# Binding an Extended Strand of a DUF397 Protein

A stretch of chain rich in serine, glycine and threonine offers little hydrophobic surface to bury. A binder has to satisfy its backbone amides and carbonyls, which water already does well, and find additional grip among mostly small, polar side chains. This was the problem posed by the N-terminal region of the target, a DUF397 domain-containing protein from Actinomycetes.

Target sequence: MSGTTTHKITSAWRKSSFSGPSGGNCVEVAEVSNGLVAVRNSRDPEGAILFYTRPEIDAFVRGAKAGEFDDLTS

Starting minibinder, 82 residues: SNEDTEGLFVEITLFPIKDKGNAEIQSAKATIVLRGFRLLVRKKLRVPKNKNGEVSDDDVIRRGEKMFEGDIEKFVRRVLNQ

A model of the two together, with the target as the first chain:
């Protein structure tokens, strides 16, 4: 099986206002033309980009709001 | 044959990096994989704006896919001829 997958990122990369003003220590997100959400490490902008569906991002955001990942932030 | 290129995978990612008024410059990255070998190619792609001053997603995708065709062909030939 062979295939080509093309991701056209359609928005600027953005980070939380809680991230510092420099490019360090930030999770950056952007929109993709096919409805996915792109995620990258701000320290490695030429590195790997992960692509998630909107439902996956919804679950993550809801989990974060519920405190499910708070143990990872200390 | 088709079996010779079985397992060929190409992932292309494009995002805008500069607005030049009449065109948008995209960062374009292709990861090309065949038979355990991997090639990463990075290029810049200039995409002209339409009459509304906008850049079409479909146009960006089409141009991005076309720009790596030569790199893919060369890479496949090298992997299969080793």
């Amino acid at each position: 099986m062979s295939g080509t997958t093309t991701h056209k990122i359609t928005s600027a990369w953005r980070k939380s206002s809680f991230s510092g003003p420099s490019g360090g220590n930030c999770v950056e997100v952007a929109e993709v033309s096919n409805g996915l959400v792109a995620v990258r490490n701000s320290r490695d902008p030429e590195g790997a980009i992960l692509f998630y569906t909107r439902p996956e991002i919804d679950a993550f955001v809801r989990g974060a709001k519920a405190g499910e990942f708070d143990d990872l932030t200390s | 044959s088709n079996e010779d290129t079985e397992g060929l995978f190409v992932e292309i990612t494009l995002f805008p990096i500069k607005d030049k008024g009449n065109a948008e410059i995209q960062s374009a990255k292709a990861t090309i994989v065949l038979r355990g070998f991997r090639l990463l190619v990075r290029k810049k792609l200039r995409v002209p704006k339409n009459k509304n001053g906008e850049v079409s997603d479909d146009d960006v995708i089409r141009r991005g896919e076309k720009m790596f065709e030569g790199d893919i062909e060369k890479f496949v030939r090298r992997v299969l001829n080793q």

All structures and outcomes described here were predicted by a model, and none was measured in an experiment.

In the starting complex, the binder's first strand and the loop before it paired with the target backbone from M1 to I9. The binder's first helix lay against target T6 and K8, while its second and third strands reached the target loop containing E46 and G47. Each round compared a variant with the parent sequence, meaning the best design up to that point.

## The N-terminal loop and the helix

Round 1 introduced T5E, which left predicted binding about the same. Binder T5, in the N-terminal loop, had hydrogen-bonded through its backbone to target S2. The glutamate found no lasting partner, and binder E6 and G7 lost their hydrogen bonds to target M1. These bonds may have been worth little at a chain end, where structure often frays. The parent sequence was kept.

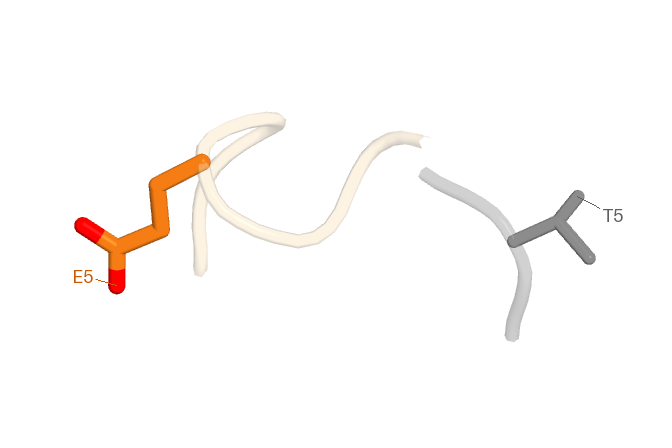
T5E is shown with the old binder laid onto the new pose, the old side chain gray and the new one orange, and no target residue (blue in other close-ups) near enough to draw. Dashes in these pictures mark polar contacts in a single prediction; only those that persist from model to model count as bonds in the text.

In round 2, I61L was predicted to weaken binding and was set aside. Binder I61 had rested against target T6 and K8 from the helix, whereas the leucine variant could not be placed reliably on the target. The two side chains are isomers with similar hydrophobicity, so the position of the branch probably mattered to the fit.

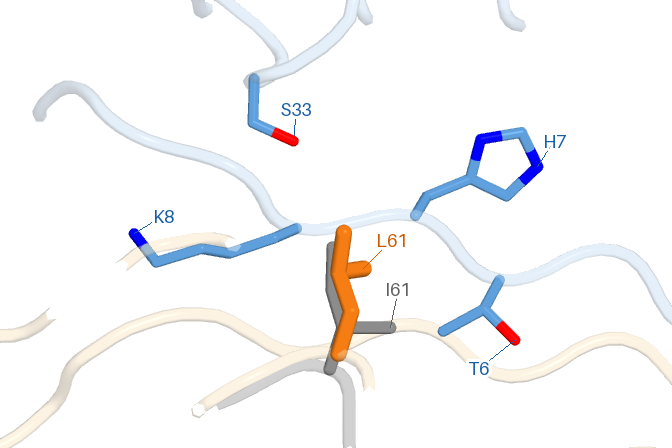
I61L is shown with target T6, H7, K8 and S33.

E65P, in round 3, also weakened predicted binding. Binder E65, a helical turn beyond I61, had both touched and hydrogen-bonded to target T6. With proline there, no dependable complex emerged. Proline lacks a polar side chain and the backbone NH that a helix uses, so it may have removed the contact and distorted its support. The mutation was dropped.

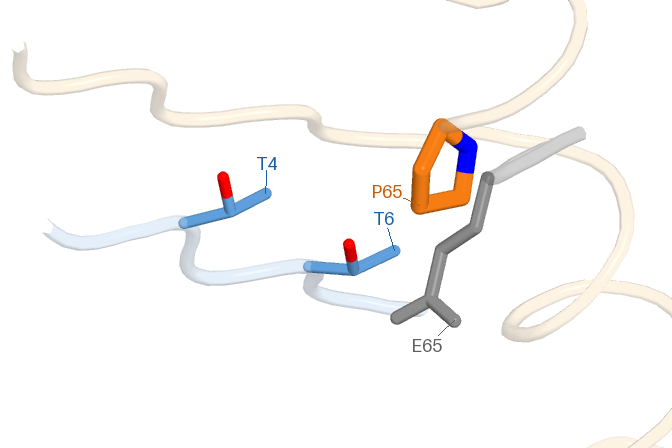
E65P is shown with target T4 and T6.

Round 4 tested L8N+E65Y, and the pair was predicted to weaken binding greatly. The backbone of binder loop residue L8 had bonded to target S2 and G3, and binder E65 had engaged target T6, but the variant's position was uncertain. Asparagine might have changed the loop's shape, or tyrosine might have crowded the target strand. Neither could be blamed separately, and neither was retained.

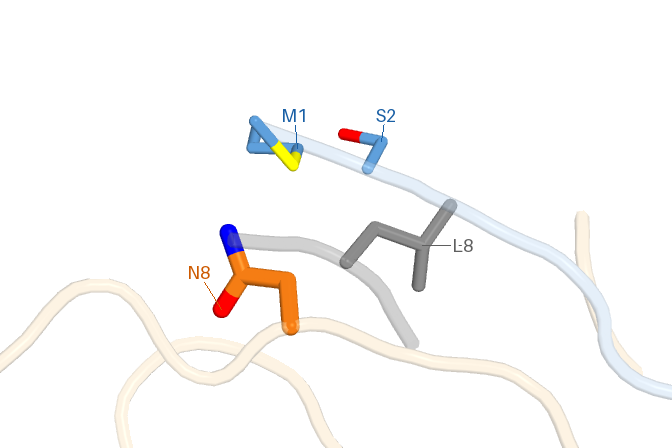
L8N is shown near target M1 and S2, with the variant laid onto the earlier design's pose.

## The paired strand and its surroundings

Round 5 made V10T, with no appreciable change in predicted binding. Like valine, threonine at this position in the binder's first strand formed backbone hydrogen bonds with target G3 and T5 and lay against target T4. Both residues branch at the beta carbon and suit a strand, which likely explained why a hydroxyl could replace a methyl group. The parent sequence kept valine.

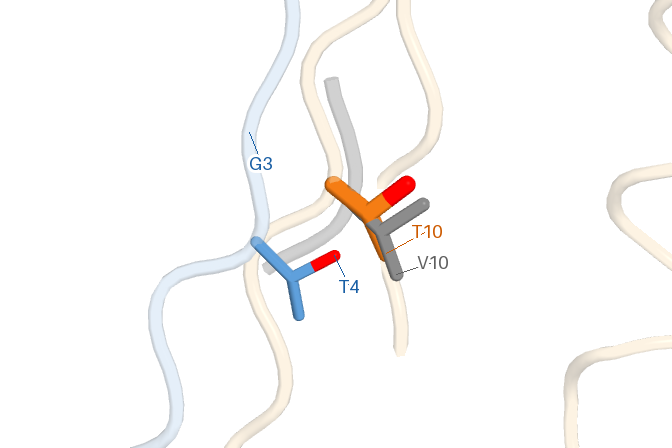
V10T is shown with target G3 and T4.

For T13P+F15W in round 6, the prediction was much weaker binding, and the pair was discarded. Binder T13 and F15, on the same face of the first strand, had both contacted target I9. The variant had no trustworthy placement. Proline commonly disrupts a sheet and tryptophan needs more room than phenylalanine, so either mutation could have contributed.

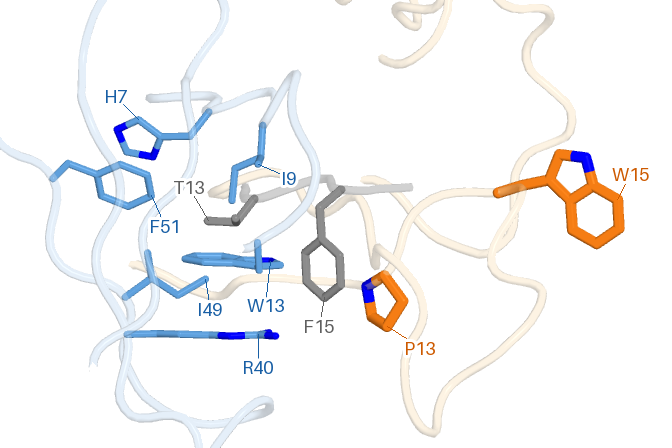
T13P+F15W is shown with target H7, I9, W13, R40, I49 and F51, the variant laid onto the earlier design's pose.

Round 7 combined F15Y+I61Y, which was predicted to weaken binding. Binder F15 had met target I9, and binder I61 had met target T6 and K8, but the new complex was too uncertain to assign contacts. A bulky ring at position 61 may have fitted poorly, in keeping with the sensitivity to leucine there, although the added hydroxyl at position 15 could also have played a part. The parent sequence stood.

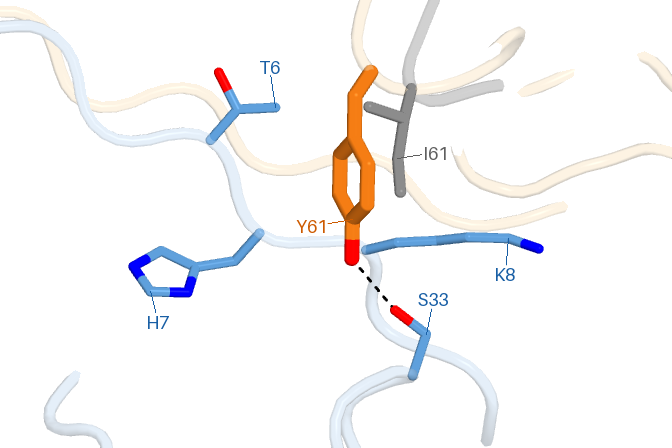
I61Y is shown with target T6, H7, K8 and S33.

With E6K in round 8, predicted binding stayed essentially level. Binder E6, in the N-terminal loop, had leaned on target M1 and hydrogen-bonded to its backbone, while lysine only grazed target M1 and S2. Tolerance of a charge reversal suggested that neither the negative charge nor that bond was essential. The mutation offered no gain and was not adopted.

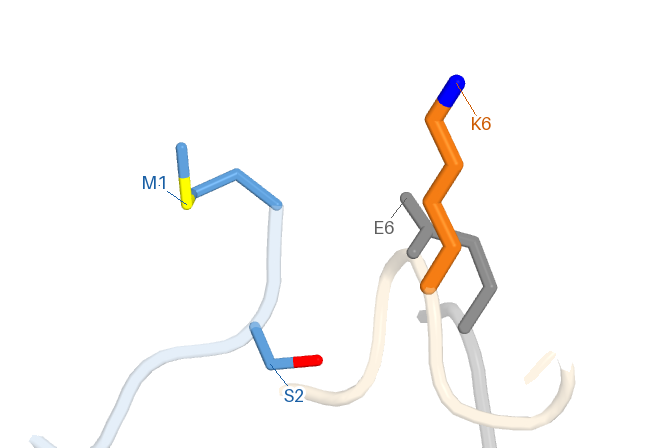
E6K is shown with target M1 and S2.

Round 9 brought F9A+V10H and a large predicted weakening of binding. In the binder's first strand, F9 had only brushed target G3, while V10 had paired with target G3 and T5 and contacted T4. No reliable arrangement was found for the variant. Alanine may have removed support within the binder's own fold, or histidine may have been a poor fit where compact valine and threonine both served. Both mutations were left behind.

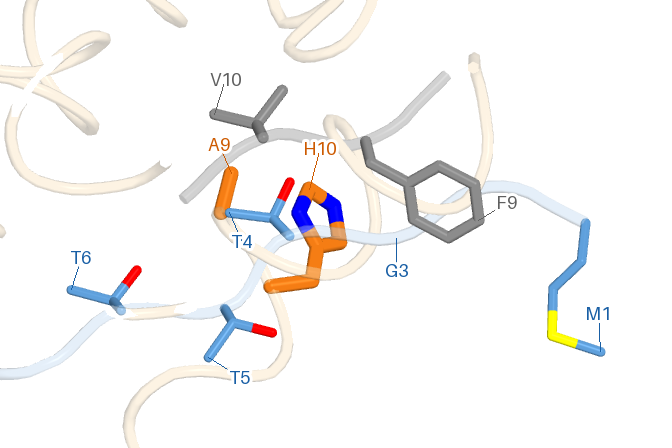
F9A+V10H is shown with target M1, G3, T4, T5 and T6, the variant laid onto the earlier design's pose.

## The surface around target I9 and E46

In round 10, G21P+K29R was predicted to strengthen binding. On the binder's second strand, K29 had hydrogen-bonded to the backbone of target G47, and arginine reached the backbone of target E46 as well. Binder loop residue G21 had lacked a regular partner, whereas proline lightly touched target A12, and nearby binder D19 settled against that same alanine.

Arginine's broad guanidinium group can bridge neighbouring carbonyls, and replacing glycine with proline can lower the cost of ordering a loop. Both explanations were plausible, but this round could not divide the credit. The double mutant became the parent sequence.

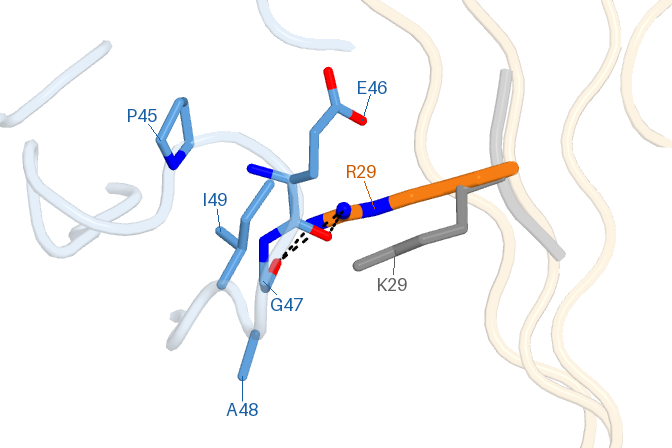
K29R is shown with target P45, E46, G47, A48 and I49.

Round 11 added T13I, which strengthened predicted binding further. In the binder's first strand, threonine had contacted only target I9, while isoleucine also reached target I49 and F51. It preserved beta branching and presented more hydrocarbon to a hydrophobic patch. That apparently outweighed the loss of binder E11's contact with target H7 and of binder R42's hydrogen bond to the target E46 backbone. T13I was carried forward.

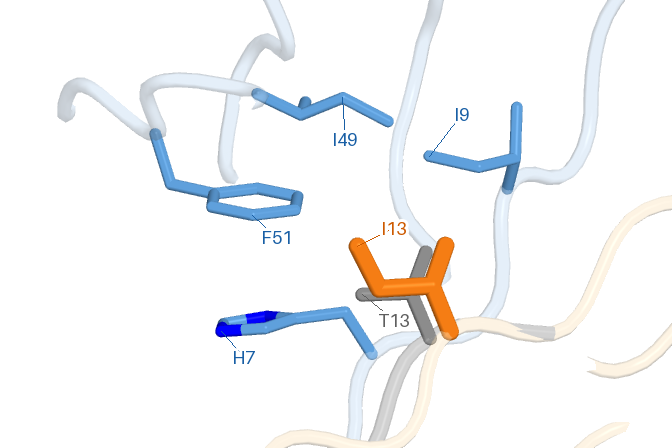
T13I is shown with target H7, I9, I49 and F51.

F15I followed in round 12 and was also predicted to strengthen binding. Either side chain at this strand position lay against target I9, so the differences appeared elsewhere. Binder D19 gained a hydrogen bond to the backbone of target W13, binder P21 came against target S11, and binder R42 recovered its bond to the target E46 backbone, although binder I13 lost touch with target I9. The smaller, beta-branched residue may have let the adjoining loop approach more closely. F15I joined the parent sequence.

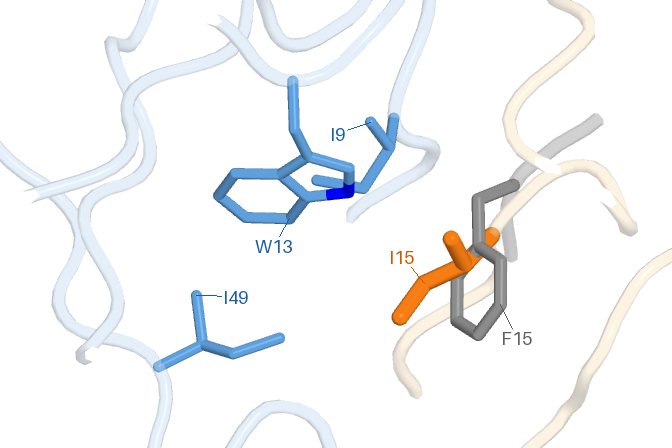
F15I is shown with target I9, W13 and I49.

## The contacts flanking the paired strand

Round 13 tested L8R+D19N, which was predicted to weaken binding sharply. In the binder's loops, L8 had made backbone bonds to target S2 and G3, but arginine merely skimmed target M1 and S2. D19 had contacted target A12 and W13, bonding to the latter's backbone, but asparagine held no persistent contact.

The binder also shifted on the target. Its E6 and G7 lost their bonds to target M1, and its P21 left target S11. Loosening both ends of the paired strand at once may have explained the size of the effect, though the mutations were not tested apart. The parent sequence was unchanged.

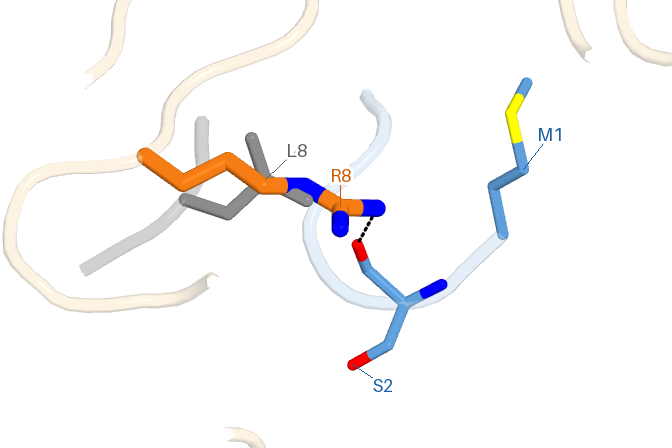
L8R is shown with target M1 and S2.

For E65H in round 14, weaker binding was predicted. Histidine on the binder's helix lay against target T4, giving up glutamate's contact and hydrogen bond with target T6. Together with the proline and tyrosine variants, this suggested that a flexible, helix-compatible hydrogen-bond acceptor suited that threonine. Glutamate stayed.

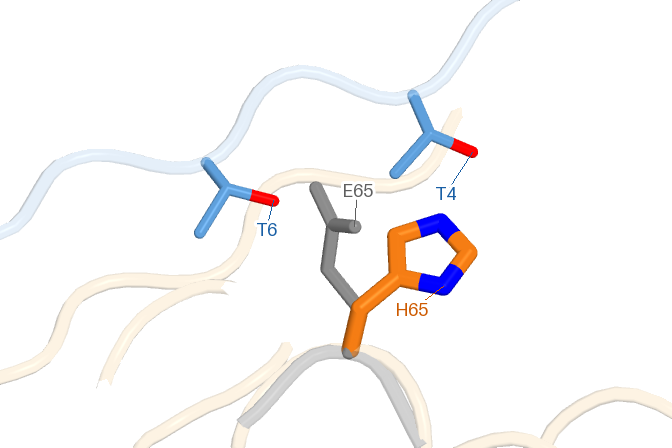
E65H is shown with target T4 and T6.

Round 15 paired E6Y+R42K, and predicted binding weakened greatly. Binder E6 had bonded to the backbone of target M1. Binder R42, on the third strand, had formed both a salt bridge with target E46 and a hydrogen bond to its backbone. The variant could not be positioned with confidence. Lysine kept the charge but may have been unable to make both interactions, and its effect could not be separated from that of tyrosine. The pair was rejected.

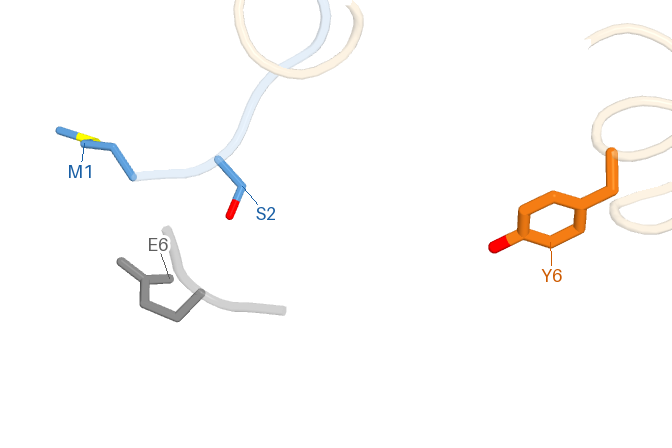
E6Y from the double mutant is shown near target M1 and S2, with the variant laid onto the earlier design's pose.

In round 16, E6Y alone was predicted to weaken binding greatly and was likewise rejected. In place of a complex with binder E6 bonded to target M1, there was again no dependable arrangement. Tyrosine was thus sufficient for a large loss, leaving the effect of R42K unknown. The contacts did not explain the severity, since lysine had given up the same bond without penalty in an earlier parent sequence. Perhaps the loop accommodated a flexible chain more easily than an aromatic ring.

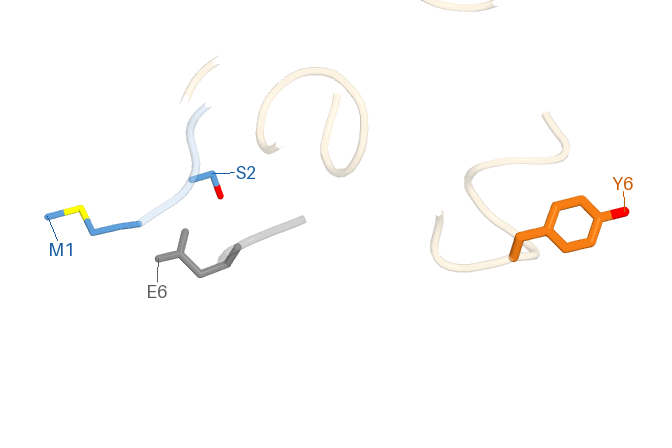
E6Y alone is shown near target M1 and S2, with the variant laid onto the earlier design's pose.

R29L, in round 17, led to far weaker predicted binding. In the parent sequence, binder R29 lay against target E46, formed a salt bridge with it, and bonded to the backbone of target E46 and G47. The leucine variant had no well-defined place on the target. A hydrocarbon side chain supplies neither charge nor hydrogen-bond donors, which probably made it a poor partner for this acidic loop. Arginine was retained.

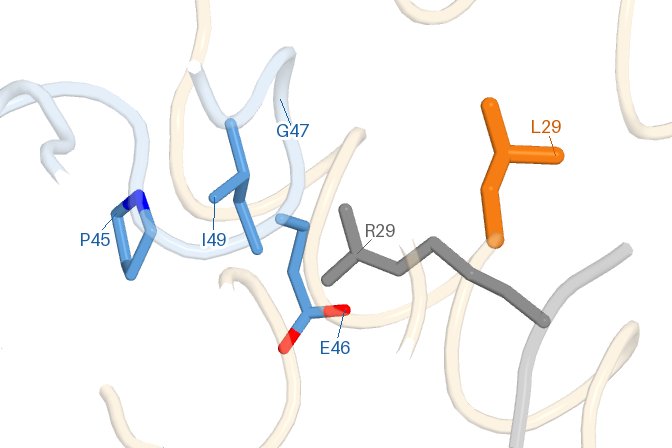
R29L is shown with target P45, E46, G47 and I49, the variant laid onto the earlier design's pose.

Round 18 introduced P21K, which was predicted to weaken binding. Binder P21 had rested on target S11, while lysine found no stable partner. Binder D19 also lost its contact with target A12 and its bond to the target W13 backbone. This supported the idea that proline shaped the loop for its neighbour in a way that glycine and lysine did not. The mutation was not kept.

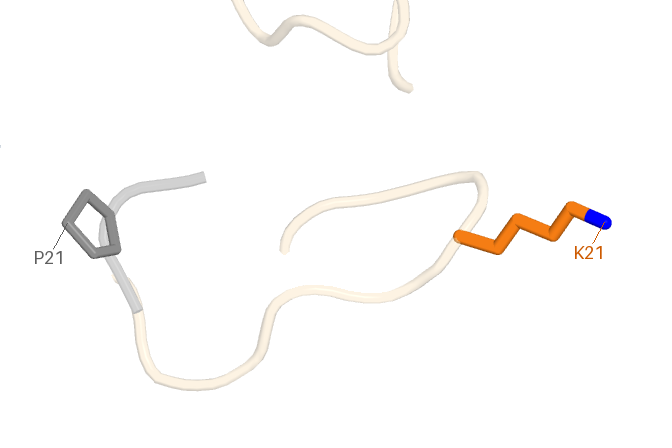
P21K is shown with the old binder laid onto the new pose and no target residue close enough to draw.

## The interface as a whole

The best design was the parent sequence established in round 12, carrying T13I+F15I+G21P+K29R. It was predicted to bind far more strongly than the starting design, and its interface was modelled with confidence.

Final sequence: SNEDTEGLFVEIILIPIKDKPNAEIQSARATIVLRGFRLLVRKKLRVPKNKNGEVSDDDVIRRGEKMFEGDIEKFVRRVLNQ

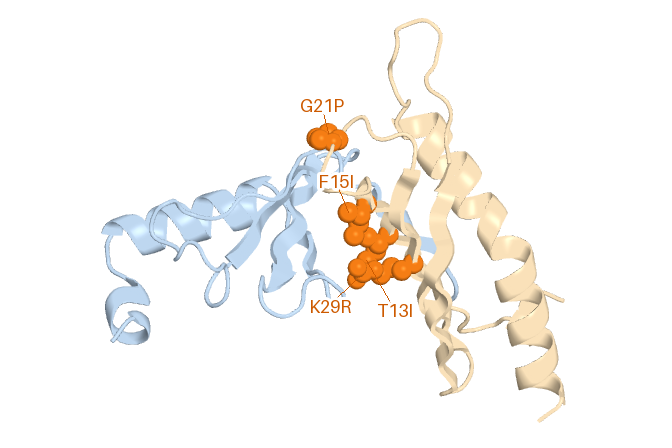
The whole final complex is shown with the target pale blue, the binder pale orange and the side chains that differ from the start as orange spheres.

The predictions favored a binder built around backbone pairing, with its G7, L8, V10, I12 and L14 running along the target from M1 to I9. Beta-branched side chains suited the binder's strand: valine or threonine at position 10 beside target T4, and isoleucine at positions 13 and 15 against the hydrophobic patch of target I9, I49 and F51.

Around that strand, the preferred design presented arginines at binder positions 29 and 42 to target E46 and the adjoining backbone. A rigid proline at binder position 21 accompanied D19 along target S11 to W13. On the helix, the predictions favored isoleucine at 61 and glutamate at 65 against target T6, while binder D57 and V60, which were never varied, met target K8 with a salt bridge and a nonpolar contact respectively.

The predictions argued against tyrosine at binder position 6, lysine at 21, leucine at 29 or 61, and proline or histidine at 65. Proline within the paired strand, larger rings at 10, 15, 61 or 65, and replacements of L8, F9 or D19 also warranted caution, although that evidence came only from combined mutations.